Engineer: A tryptophan sits among the helices at this site on our target, a DUF4276 family protein from Pseudomonadota. Facing it is a 66-residue minibinder.

The target sequence is: MIRVYLLVEGQTEETFVNDLLQPHCAEMGLYLTPIIVSTSTGHRGGVVRYAKVKSQIERLCKQDARAYVSTLFDLYALPDDFPGKSNRDFPGAANGRCKAEFLEAKLAADIGQRNFIAHLQVHEFEALLFTRIEDFTPWVDDASMLAPLRAVRKTTAPEDINDSPQTAPSKRILAAMPHYQKTSHGPQIACAIGLHPMRAACPHFDHWLQRIEGLA

The starting binder is: SREAAVLEMAERLARHHQGRALPRQDDPDEEFEVDRSTVRKDEDGNFVVEFADKDGKVRQTFKLRV

Folding the sequences together gives this model.
């Protein structure tokens, strides 16, 4: 059995890992353990200061050199001290995948541990939920409320949705479904969609999960 | 089936919040610790997840349409 520690931003991502990723990976001899990153406020989540997250990553990498350490952080709203974020060559005008790949390379180089695999979720966790809008239907009284989400998905791949802070996946969901609660609905919708459709719709997520599967 | 899929979502939701803080339905700025969660079917065939505090009072409810 190969152990993988996965740093996540909060309870939503922890539940996603435990309920969807870990059962899949266990069949391959991989044991994923989600760890919520430390913050000054405890349960707000998110990467608030890179220096603190860096120390946590380094400690996990050194604790067991035969284990692996990876991340599942939202690309959206990374702090300015995140490796590469303030670089002159940061591709600020590029798509989310290009930005994520740039920052992943800088993070991996800054950590510098052989057992570390950097991953950023393009753009945020809720992008994965756009894989299949029909799995939102149990949570709304009228399926017609989901029409704006269907319209976006019809023309835009899940990982391409975020053009701005006003049009991020989570903002679009809240506009269509005002009662949406990320920690309650997010993981349940993700589990209803399942990994196979998500990987088919989300190439950056799929590439990372292939990398994790290859450790077995 | 759709009914089985929605039931599975309801059961996952019930387990997910067990022993965790959840906003009260009548005051989202107030939280309570979930002591007991139950899944029931309503008269329309939809599933209802009820979250009760340690005194047995239901403080939050989620409805899932089949």
């Amino acid at each position: 059995m190969i152990r993988v520690y996965l740093l996540v931003e909060g309870q939503t991502e922890e539940t996603f890992v435990n309920d969807l990723l870990q059962p899949h990976c266990a069949e391959m001899g991989l044991y994923l353990t989600p760890i919520i990153v430390s913050t000054s406020t405890g349960h707000r989540g998110g990467v608030v200061r890179y220096a603190k997250v860096k120390s946590q990553i380094e400690r996990l990498c050194k604790q067991d050199a035969r284990a692996y350490v990876s991340t599942l952080f939202d690309l959206y709203a990374l702090p300015d001290d995140f490796p590469g974020k303030s670089n002159r060559d940061f591709p600020g005008a590029a798509n989310g995948r290009c930005k994520a790949e740039f920052l992943e390379a800088k993070l991996a180089a800054d950590i510098g541990q052989r057992n570390f695999i950097a991953h950023l979720q393009v753009h945020e966790f809720e992008a994965l939920l756009f894989t299949r809008i029909e799995d939102f239907t149990p949570w709304v009284d009228d399926a017609s409320m989901l029409a704006p989400l269907r319209a976006v998905r019809k023309t835009t791949a899940p990982e391409d949705i975020n053009d701005s802070p006003q049009t991020a996946p989570s903002k679009r969901i809240l506009a269509a479904m005002p009662h949406y609660q990320k920690t309650s609905h997010g993981p349940q919708i993700a589990c209803a969609i399942g990994l196979h459709p998500m990987r088919a719709a989300c190439p950056h997520f799929d590439h990372w999960l292939q990398r994790i599967e290859g450790l077995a | 089936s759709r009914e089985a899929a929605v039931l599975e979502m309801a059961e996952r939701l019930a387990r997910h919040h067990q022993g965790r803080a959840l906003p009260r339905q009548d005051d989202p700025d107030e939280e309570f610790e979930v002591d007991r969660s139950t899944v029931r079917k309503d008269e329309d065939g939809n599933f209802v997840v009820e979250f009760a505090d340690k005194d047995g009072k239901v403080r939050q409810t989620f409805k899932l349409r089949v």

How do they meet?

Analyst: Every structure and binding outcome here is computed, not measured. The binder's Met9 and Leu13, on its first helix, and Phe62 and Leu64, on its fourth strand, gather around the target's Trp139. Binder residues Val6 and Arg65 lie against the target's Pro138, while His16, His17 and Arg20 face a polar patch that includes the target's Gln11, Glu14, Thr15 and Ser184.

Engineer: That is our baseline, and each round changes the best binder so far. What about isoleucine in place of Arg2, early in the helix?

Analyst: It is far less likely to bind, by the model. Arg2 hydrogen-bonds to the target's Thr137, which an isoleucine side chain cannot do. The position may prefer a polar residue, but the variant has no reliable placement on the target to confirm that.

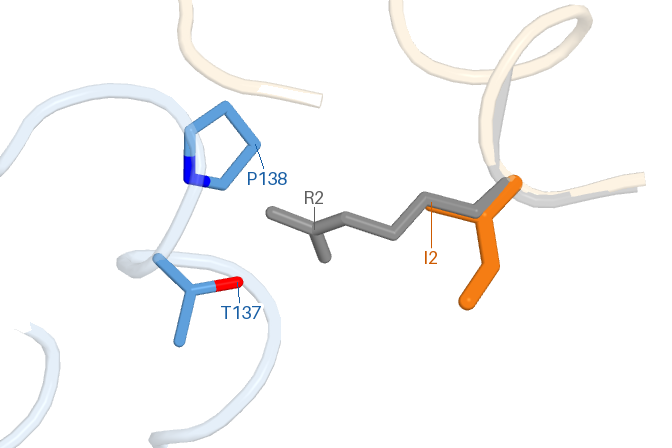
Isoleucine in place of Arg2 is overlaid near target Thr137 and Pro138, with the old side chain gray, the new one orange and target residues blue. The close-ups each come from a single predicted structure, whose polar contacts are dashed; the description keeps to bonds found in a majority of the models.

Engineer: And asparagine in place of His16, further along the helix?

Analyst: That is predicted to stabilize the complex greatly, and it becomes the baseline. Histidine hydrogen-bonds to the target's Thr15 and the backbone of Thr183. Asparagine still rests on Thr15 but bonds to the target's Asp19 instead. Nearby, binder Arg12 now touches Asp19, and binder His17 reaches the target's Gln11 and Thr183. The smaller amide probably lets this stretch of helix settle better against the polar patch.

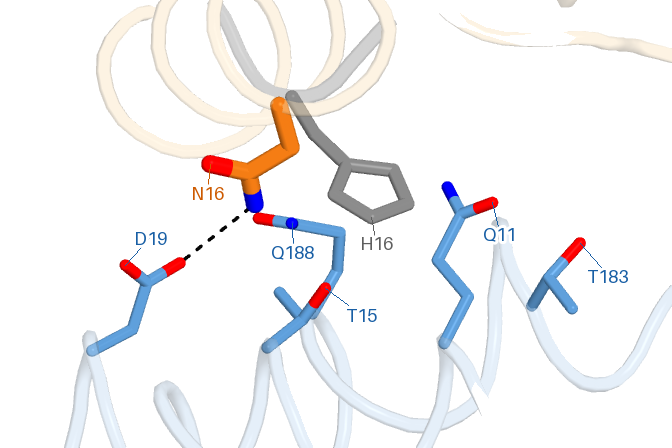
Asparagine in place of His16 appears with target Gln11, Thr15, Asp19 and Thr183.

Engineer: How about serine in place of Pro23, on the first strand, with tyrosine in place of Leu64?

Analyst: Binding becomes much less likely, by the model. Pro23 only grazes the target's Gln181, whereas Leu64 lies against Trp139. A bulky phenol ring could crowd that tryptophan, though losing proline's rigidity could also matter. No dependable arrangement emerges to distinguish them.

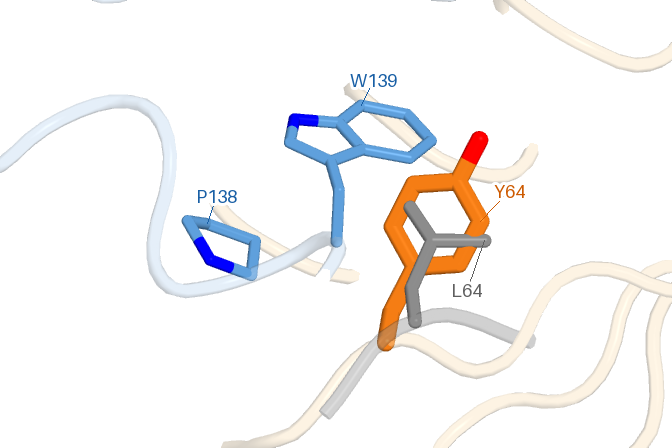
Tyrosine in place of Leu64 is shown beside target Pro138 and Trp139.

Engineer: What comes of glutamine in place of His17, in the helix, and valine in place of Thr38, on the second strand?

Analyst: The pair is predicted to stabilize the complex, and both join the baseline. His17 hydrogen-bonds to the target's Gln11 and Ser184; glutamine keeps the Ser184 bond and finds the backbone of Thr183. Binder Pro23 settles onto the target's Gln181, while Met9 leaves the target's Ala192. A flexible amide plausibly suits these polar partners. Position 38 makes no lasting contact either way, but valine favors strands and could contribute through the fold.

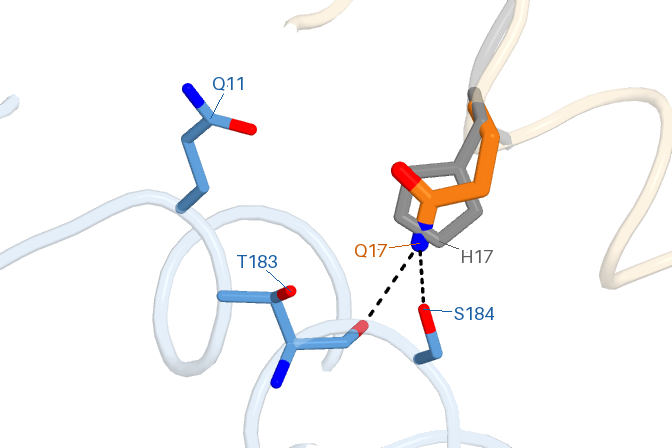
Glutamine in place of His17 is drawn with target Gln11, Thr183 and Ser184.

Engineer: Suppose we have aspartate in place of Pro23 and methionine in place of Phe62.

Analyst: The prediction is a strongly destabilized complex, with the binder sitting differently. In the baseline, Phe62 spans the target's Trp139, Gln181, Ser184 and His185. Methionine instead meets the target's Gln11, and Asp23 moves from Gln181 to skim target residues 40 to 42. Losing the flat ring may remove an anchor, although the new charge could share the blame.

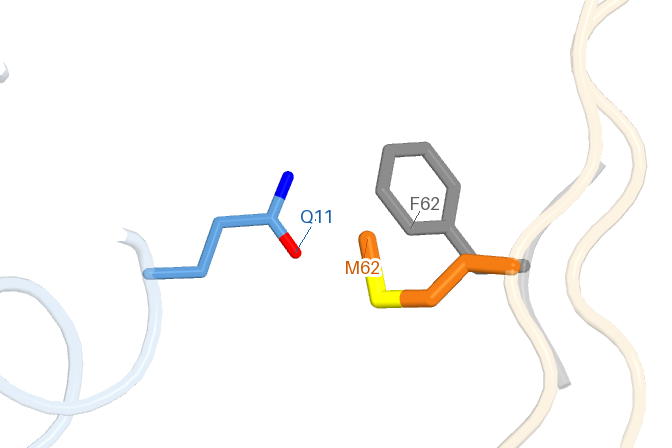
Methionine in place of Phe62 is shown in an overlay with target Gln11.

Engineer: What about tyrosine in place of Phe62, with isoleucine in place of its neighbor Lys63?

Analyst: This version is less likely to bind, by the model. Tyrosine keeps the ring's contacts and adds hydrogen bonds to the target's Gln181 and Ser184, and binder Met9 gains contact with the target's Gln188 and Ala192. However, binder Gln17 loses its bond to Ser184, perhaps through competition with the hydroxyl. Position 63 hardly meets the target in either form. Added contacts need not mean a better design.

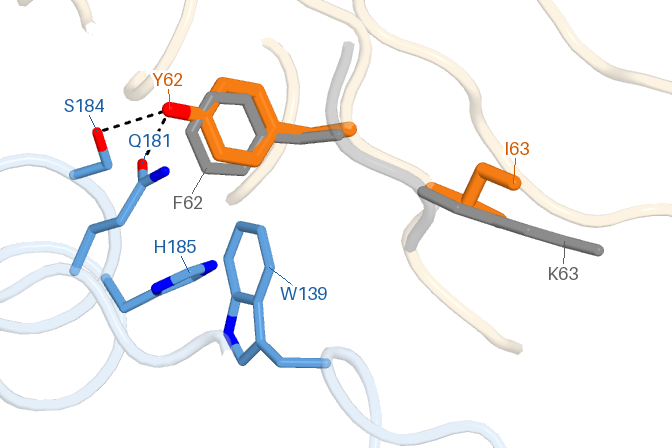
Tyrosine in place of Phe62 and isoleucine in place of Lys63 appear with target Trp139, Gln181, Ser184 and His185.

Engineer: This round has methionine in place of Gln60, on the fourth strand, and aspartate in place of Arg65, in the loop after it.

Analyst: Together they are expected to destabilize the complex severely, leaving the binder's position uncertain. Gln60 merely brushes the target's Gln181. Arg65 makes a backbone hydrogen bond with the target's Pro138 and lies against Asp141. Aspartate would put one negative charge beside another, so repulsion is a reasonable guess.

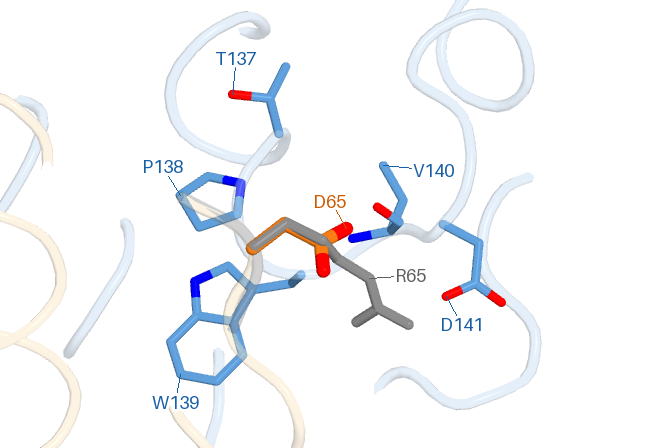
Aspartate in place of Arg65 is overlaid beside target residues Thr137 through Asp141.

Engineer: And serine in place of Leu13, with tyrosine in place of Leu64?

Analyst: By the model, that binder is far less likely to bind, and it finds no convincing fit. Both leucines touch the target's Trp139, and Leu13 also meets its Ser184 and Gln188. Serine would remove nonpolar cover from the tryptophan while tyrosine adds bulk beside it; either could be responsible.

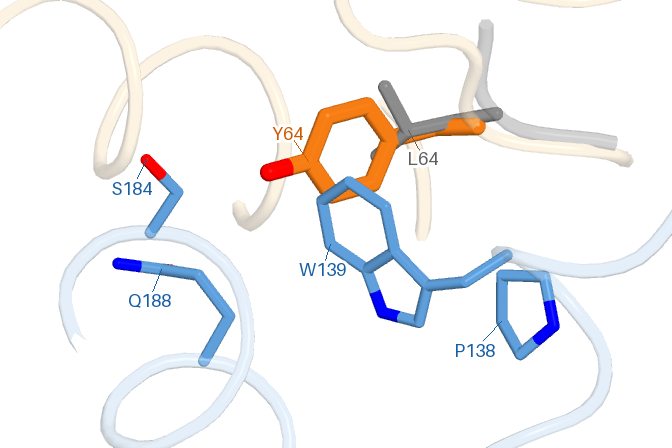
Tyrosine in place of Leu64 is overlaid with target Pro138, Trp139, Ser184 and Gln188.

Engineer: Within the helix, what about leucine in place of Met9 and tyrosine in place of Asn16?

Analyst: A large destabilization is predicted, with no trustworthy geometry. Met9 lies across the target's Pro138 and Trp139, where branched leucine may fit less easily than a flexible chain. Tyrosine also puts a large ring where a compact amide bonds to the target's Asp19.

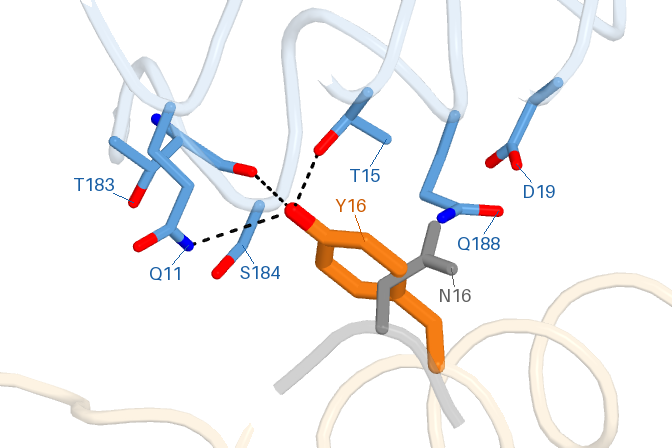
Tyrosine in place of Asn16 is shown with target Gln11, Thr15, Asp19 and Thr183.

Engineer: How does tyrosine in place of Phe62 fare alongside isoleucine in place of Leu64?

Analyst: The model makes binding much less likely and cannot place the binder with confidence. Both original residues touch the target's Trp139. Tyr62 costs less in its earlier pairing, which suggests that isoleucine, branching close to the backbone, fits poorly here. That change is never seen alone, though.

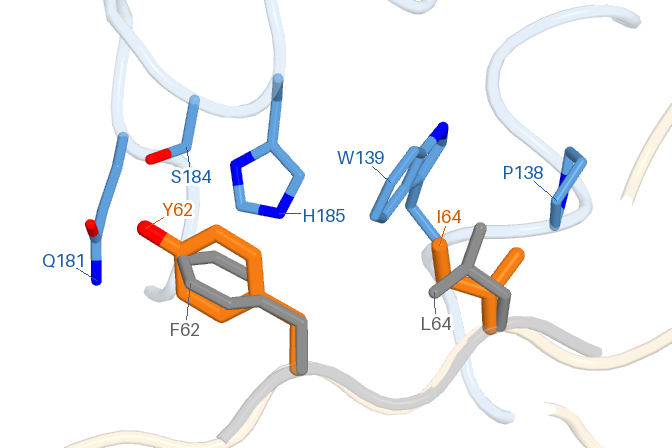
Tyrosine in place of Phe62 and isoleucine in place of Leu64 are overlaid near target Trp139, Gln181 and His185.

Engineer: What about serine in place of Val6, in the helix?

Analyst: It is predicted to destabilize the complex. Valine rests on the target's Pro138, and serine keeps no steady contact. As this is the only change, the likely lesson is that the proline ring prefers a nonpolar neighbor to a small hydroxyl.

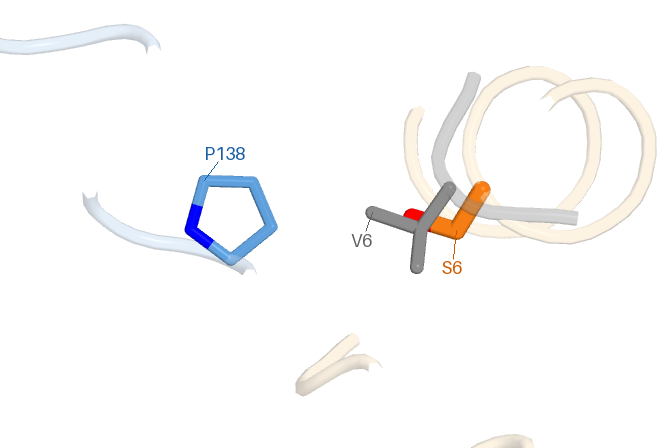
Serine in place of Val6 appears with target Pro138.

Engineer: Now take phenylalanine in place of Arg2 and tyrosine in place of Arg20, on the first strand.

Analyst: That design is far less likely to bind, by the model, and it adopts another orientation. Arg2 has only a glancing contact in this baseline, but Arg20 forms a salt bridge with the target's Glu14 and hydrogen bonds with its Gln11 and Thr15. Neither aromatic replacement holds a contact. Losing the charge pair seems the likelier cause.

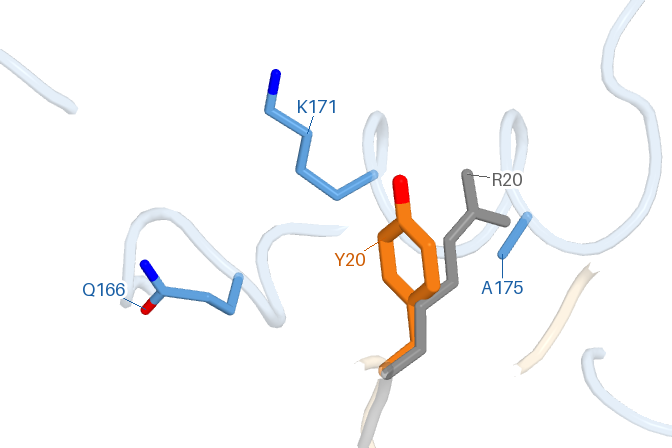
Tyrosine in place of Arg20 is shown in an overlay with target Gln166, Lys171 and Ala175.

Engineer: And threonine in place of Arg12, with glycine in place of Leu13?

Analyst: They are predicted to destabilize the complex sharply, and no clear binding mode remains. Arg12 stretches along the target's Asp19 and Cys191 and hydrogen-bonds to its Gln188, a reach that threonine lacks. Glycine removes the side chain that meets the target's Trp139. Both replacements also favor helices less, so the fold may suffer too.

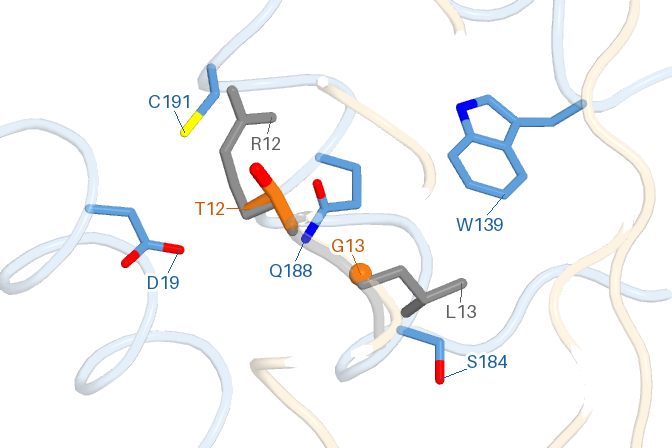
Threonine in place of Arg12 and glycine in place of Leu13 are overlaid with target Asp19, Trp139, Gln188 and Cys191.

Engineer: What happens with arginine in place of Asn16 and asparagine in place of Phe62?

Analyst: The modelled likelihood of binding falls steeply, and the arrangement is unresolved. Arginine could in principle pair with the target's Asp19, but may be too long for asparagine's space. At position 62, a small amide would give up the broad ring surface against the target's Trp139 and His185.

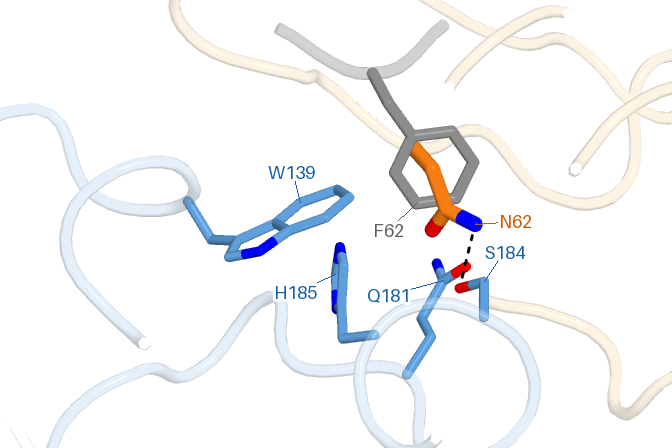
Asparagine in place of Phe62 is drawn with target Trp139, Gln181, Ser184 and His185.

Engineer: How about methionine in place of Val6 and glycine in place of Lys63?

Analyst: The complex is predicted to be greatly destabilized, with no reliable docking. The old contacts explain little, since Lys63 scarcely reaches the target. Glycine might loosen the strand carrying Phe62 and Leu64, or methionine might overfill valine's spot on the target's Pro138.

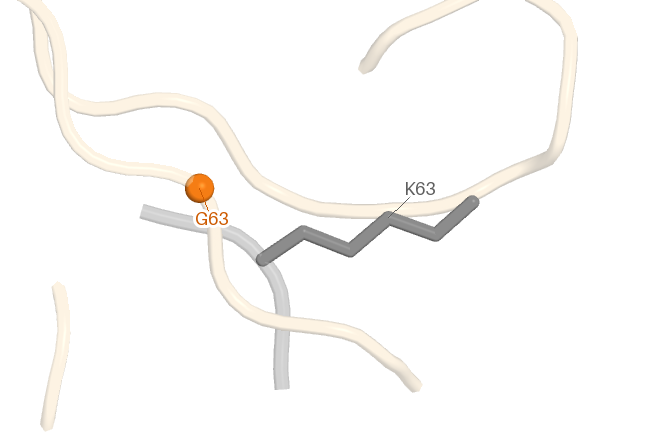
Glycine in place of Lys63 is shown with no target residue close enough to draw.

Engineer: What about alanine in place of Leu64 and histidine in place of Arg65?

Analyst: This binder is more likely to bind, by the model, and both changes enter the baseline. Alanine still touches the target's Trp139. Histidine keeps arginine's backbone bond to the target's Pro138 and its contacts with Pro138 and Asp141, then adds hydrogen bonds to Asp141 and the backbone of Val140. Binder Gln17 gains a bond to the target's Thr183 too. Smaller side chains may let this end sit closer, but the credit belongs to the pair.

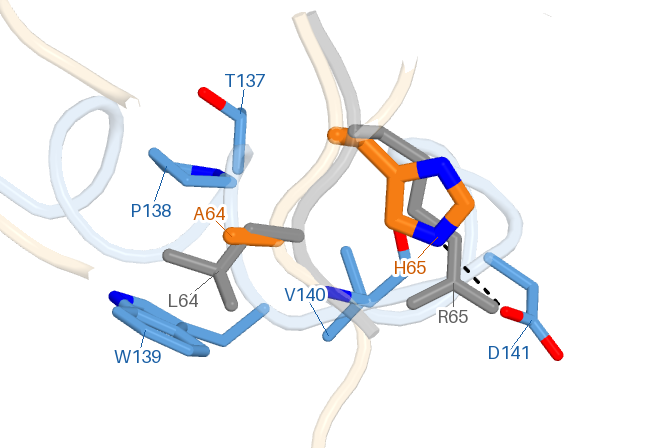
Alanine in place of Leu64 and histidine in place of Arg65 appear beside target residues Thr137 through Asp141.

Engineer: And phenylalanine in place of Leu13, with glutamine in place of Ala64?

Analyst: Those are expected to destabilize the complex heavily, leaving no credible placement. Leu13 and Ala64 both rest on the target's Trp139. Each replacement is larger, and glutamine is polar as well, so crowding around the tryptophan is a plausible reading.

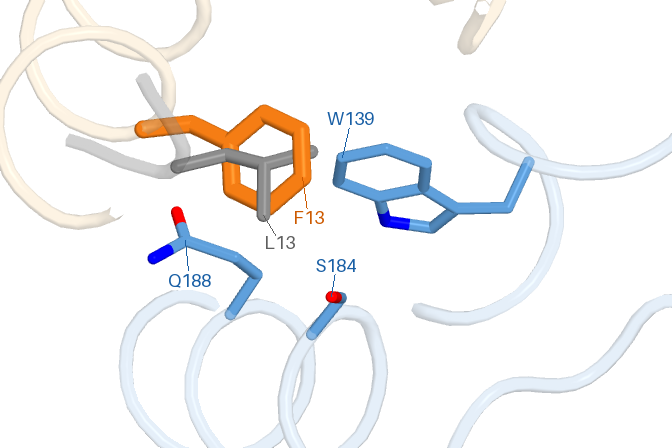
Phenylalanine in place of Leu13 is drawn with target Trp139, Ser184 and Gln188.

Engineer: Which design ranks best overall?

Analyst: The one carrying Asn16, Gln17, Val38, Ala64 and His65. By the model, it is far more likely to bind than the start, and its interface is predicted with confidence.

Its sequence is: SREAAVLEMAERLARNQQGRALPRQDDPDEEFEVDRSVVRKDEDGNFVVEFADKDGKVRQTFKAHV

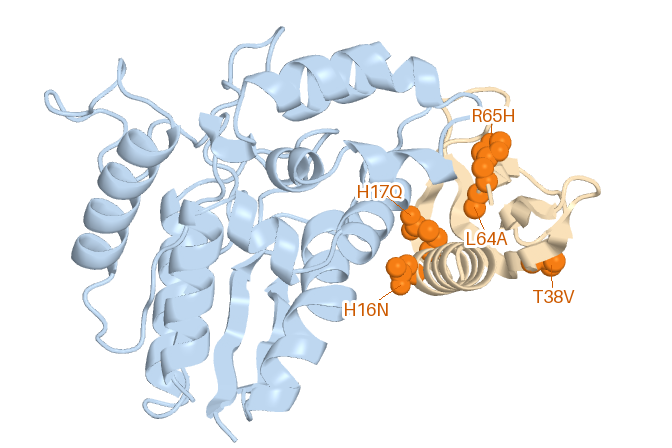
The whole final complex has the target in pale blue and the binder in pale orange, with side chains that differ from the start as orange spheres.

Engineer: So what does this target want from a binder?

Analyst: The predictions favor closely fitted nonpolar side chains around the target's Pro138 and Trp139: the binder's Met9, Leu13 and a compact Ala64, with valine preferred to serine at position 6. Beside them, the binder's Phe62 lays a plain aromatic ring against the target's Gln181, Ser184 and His185.

Around that center, they favor polar groups of suitable reach. The binder's Asn16 bonds to the target's Asp19, and Gln17 to the target's Gln11, Thr183 and Ser184. Binder Arg12 reaches the target's Gln188, Arg20 pairs with the target's Glu14, and His65 engages the target's Pro138, Val140 and Asp141.

They disfavor isoleucine at binder position 2. With less certainty, because these changes come in pairs, they also disfavor large residues at 16, shrinking or enlarging Leu13, replacing Phe62 or Arg20, glycine at 63, aspartate at 65, and tyrosine, isoleucine or glutamine at 64.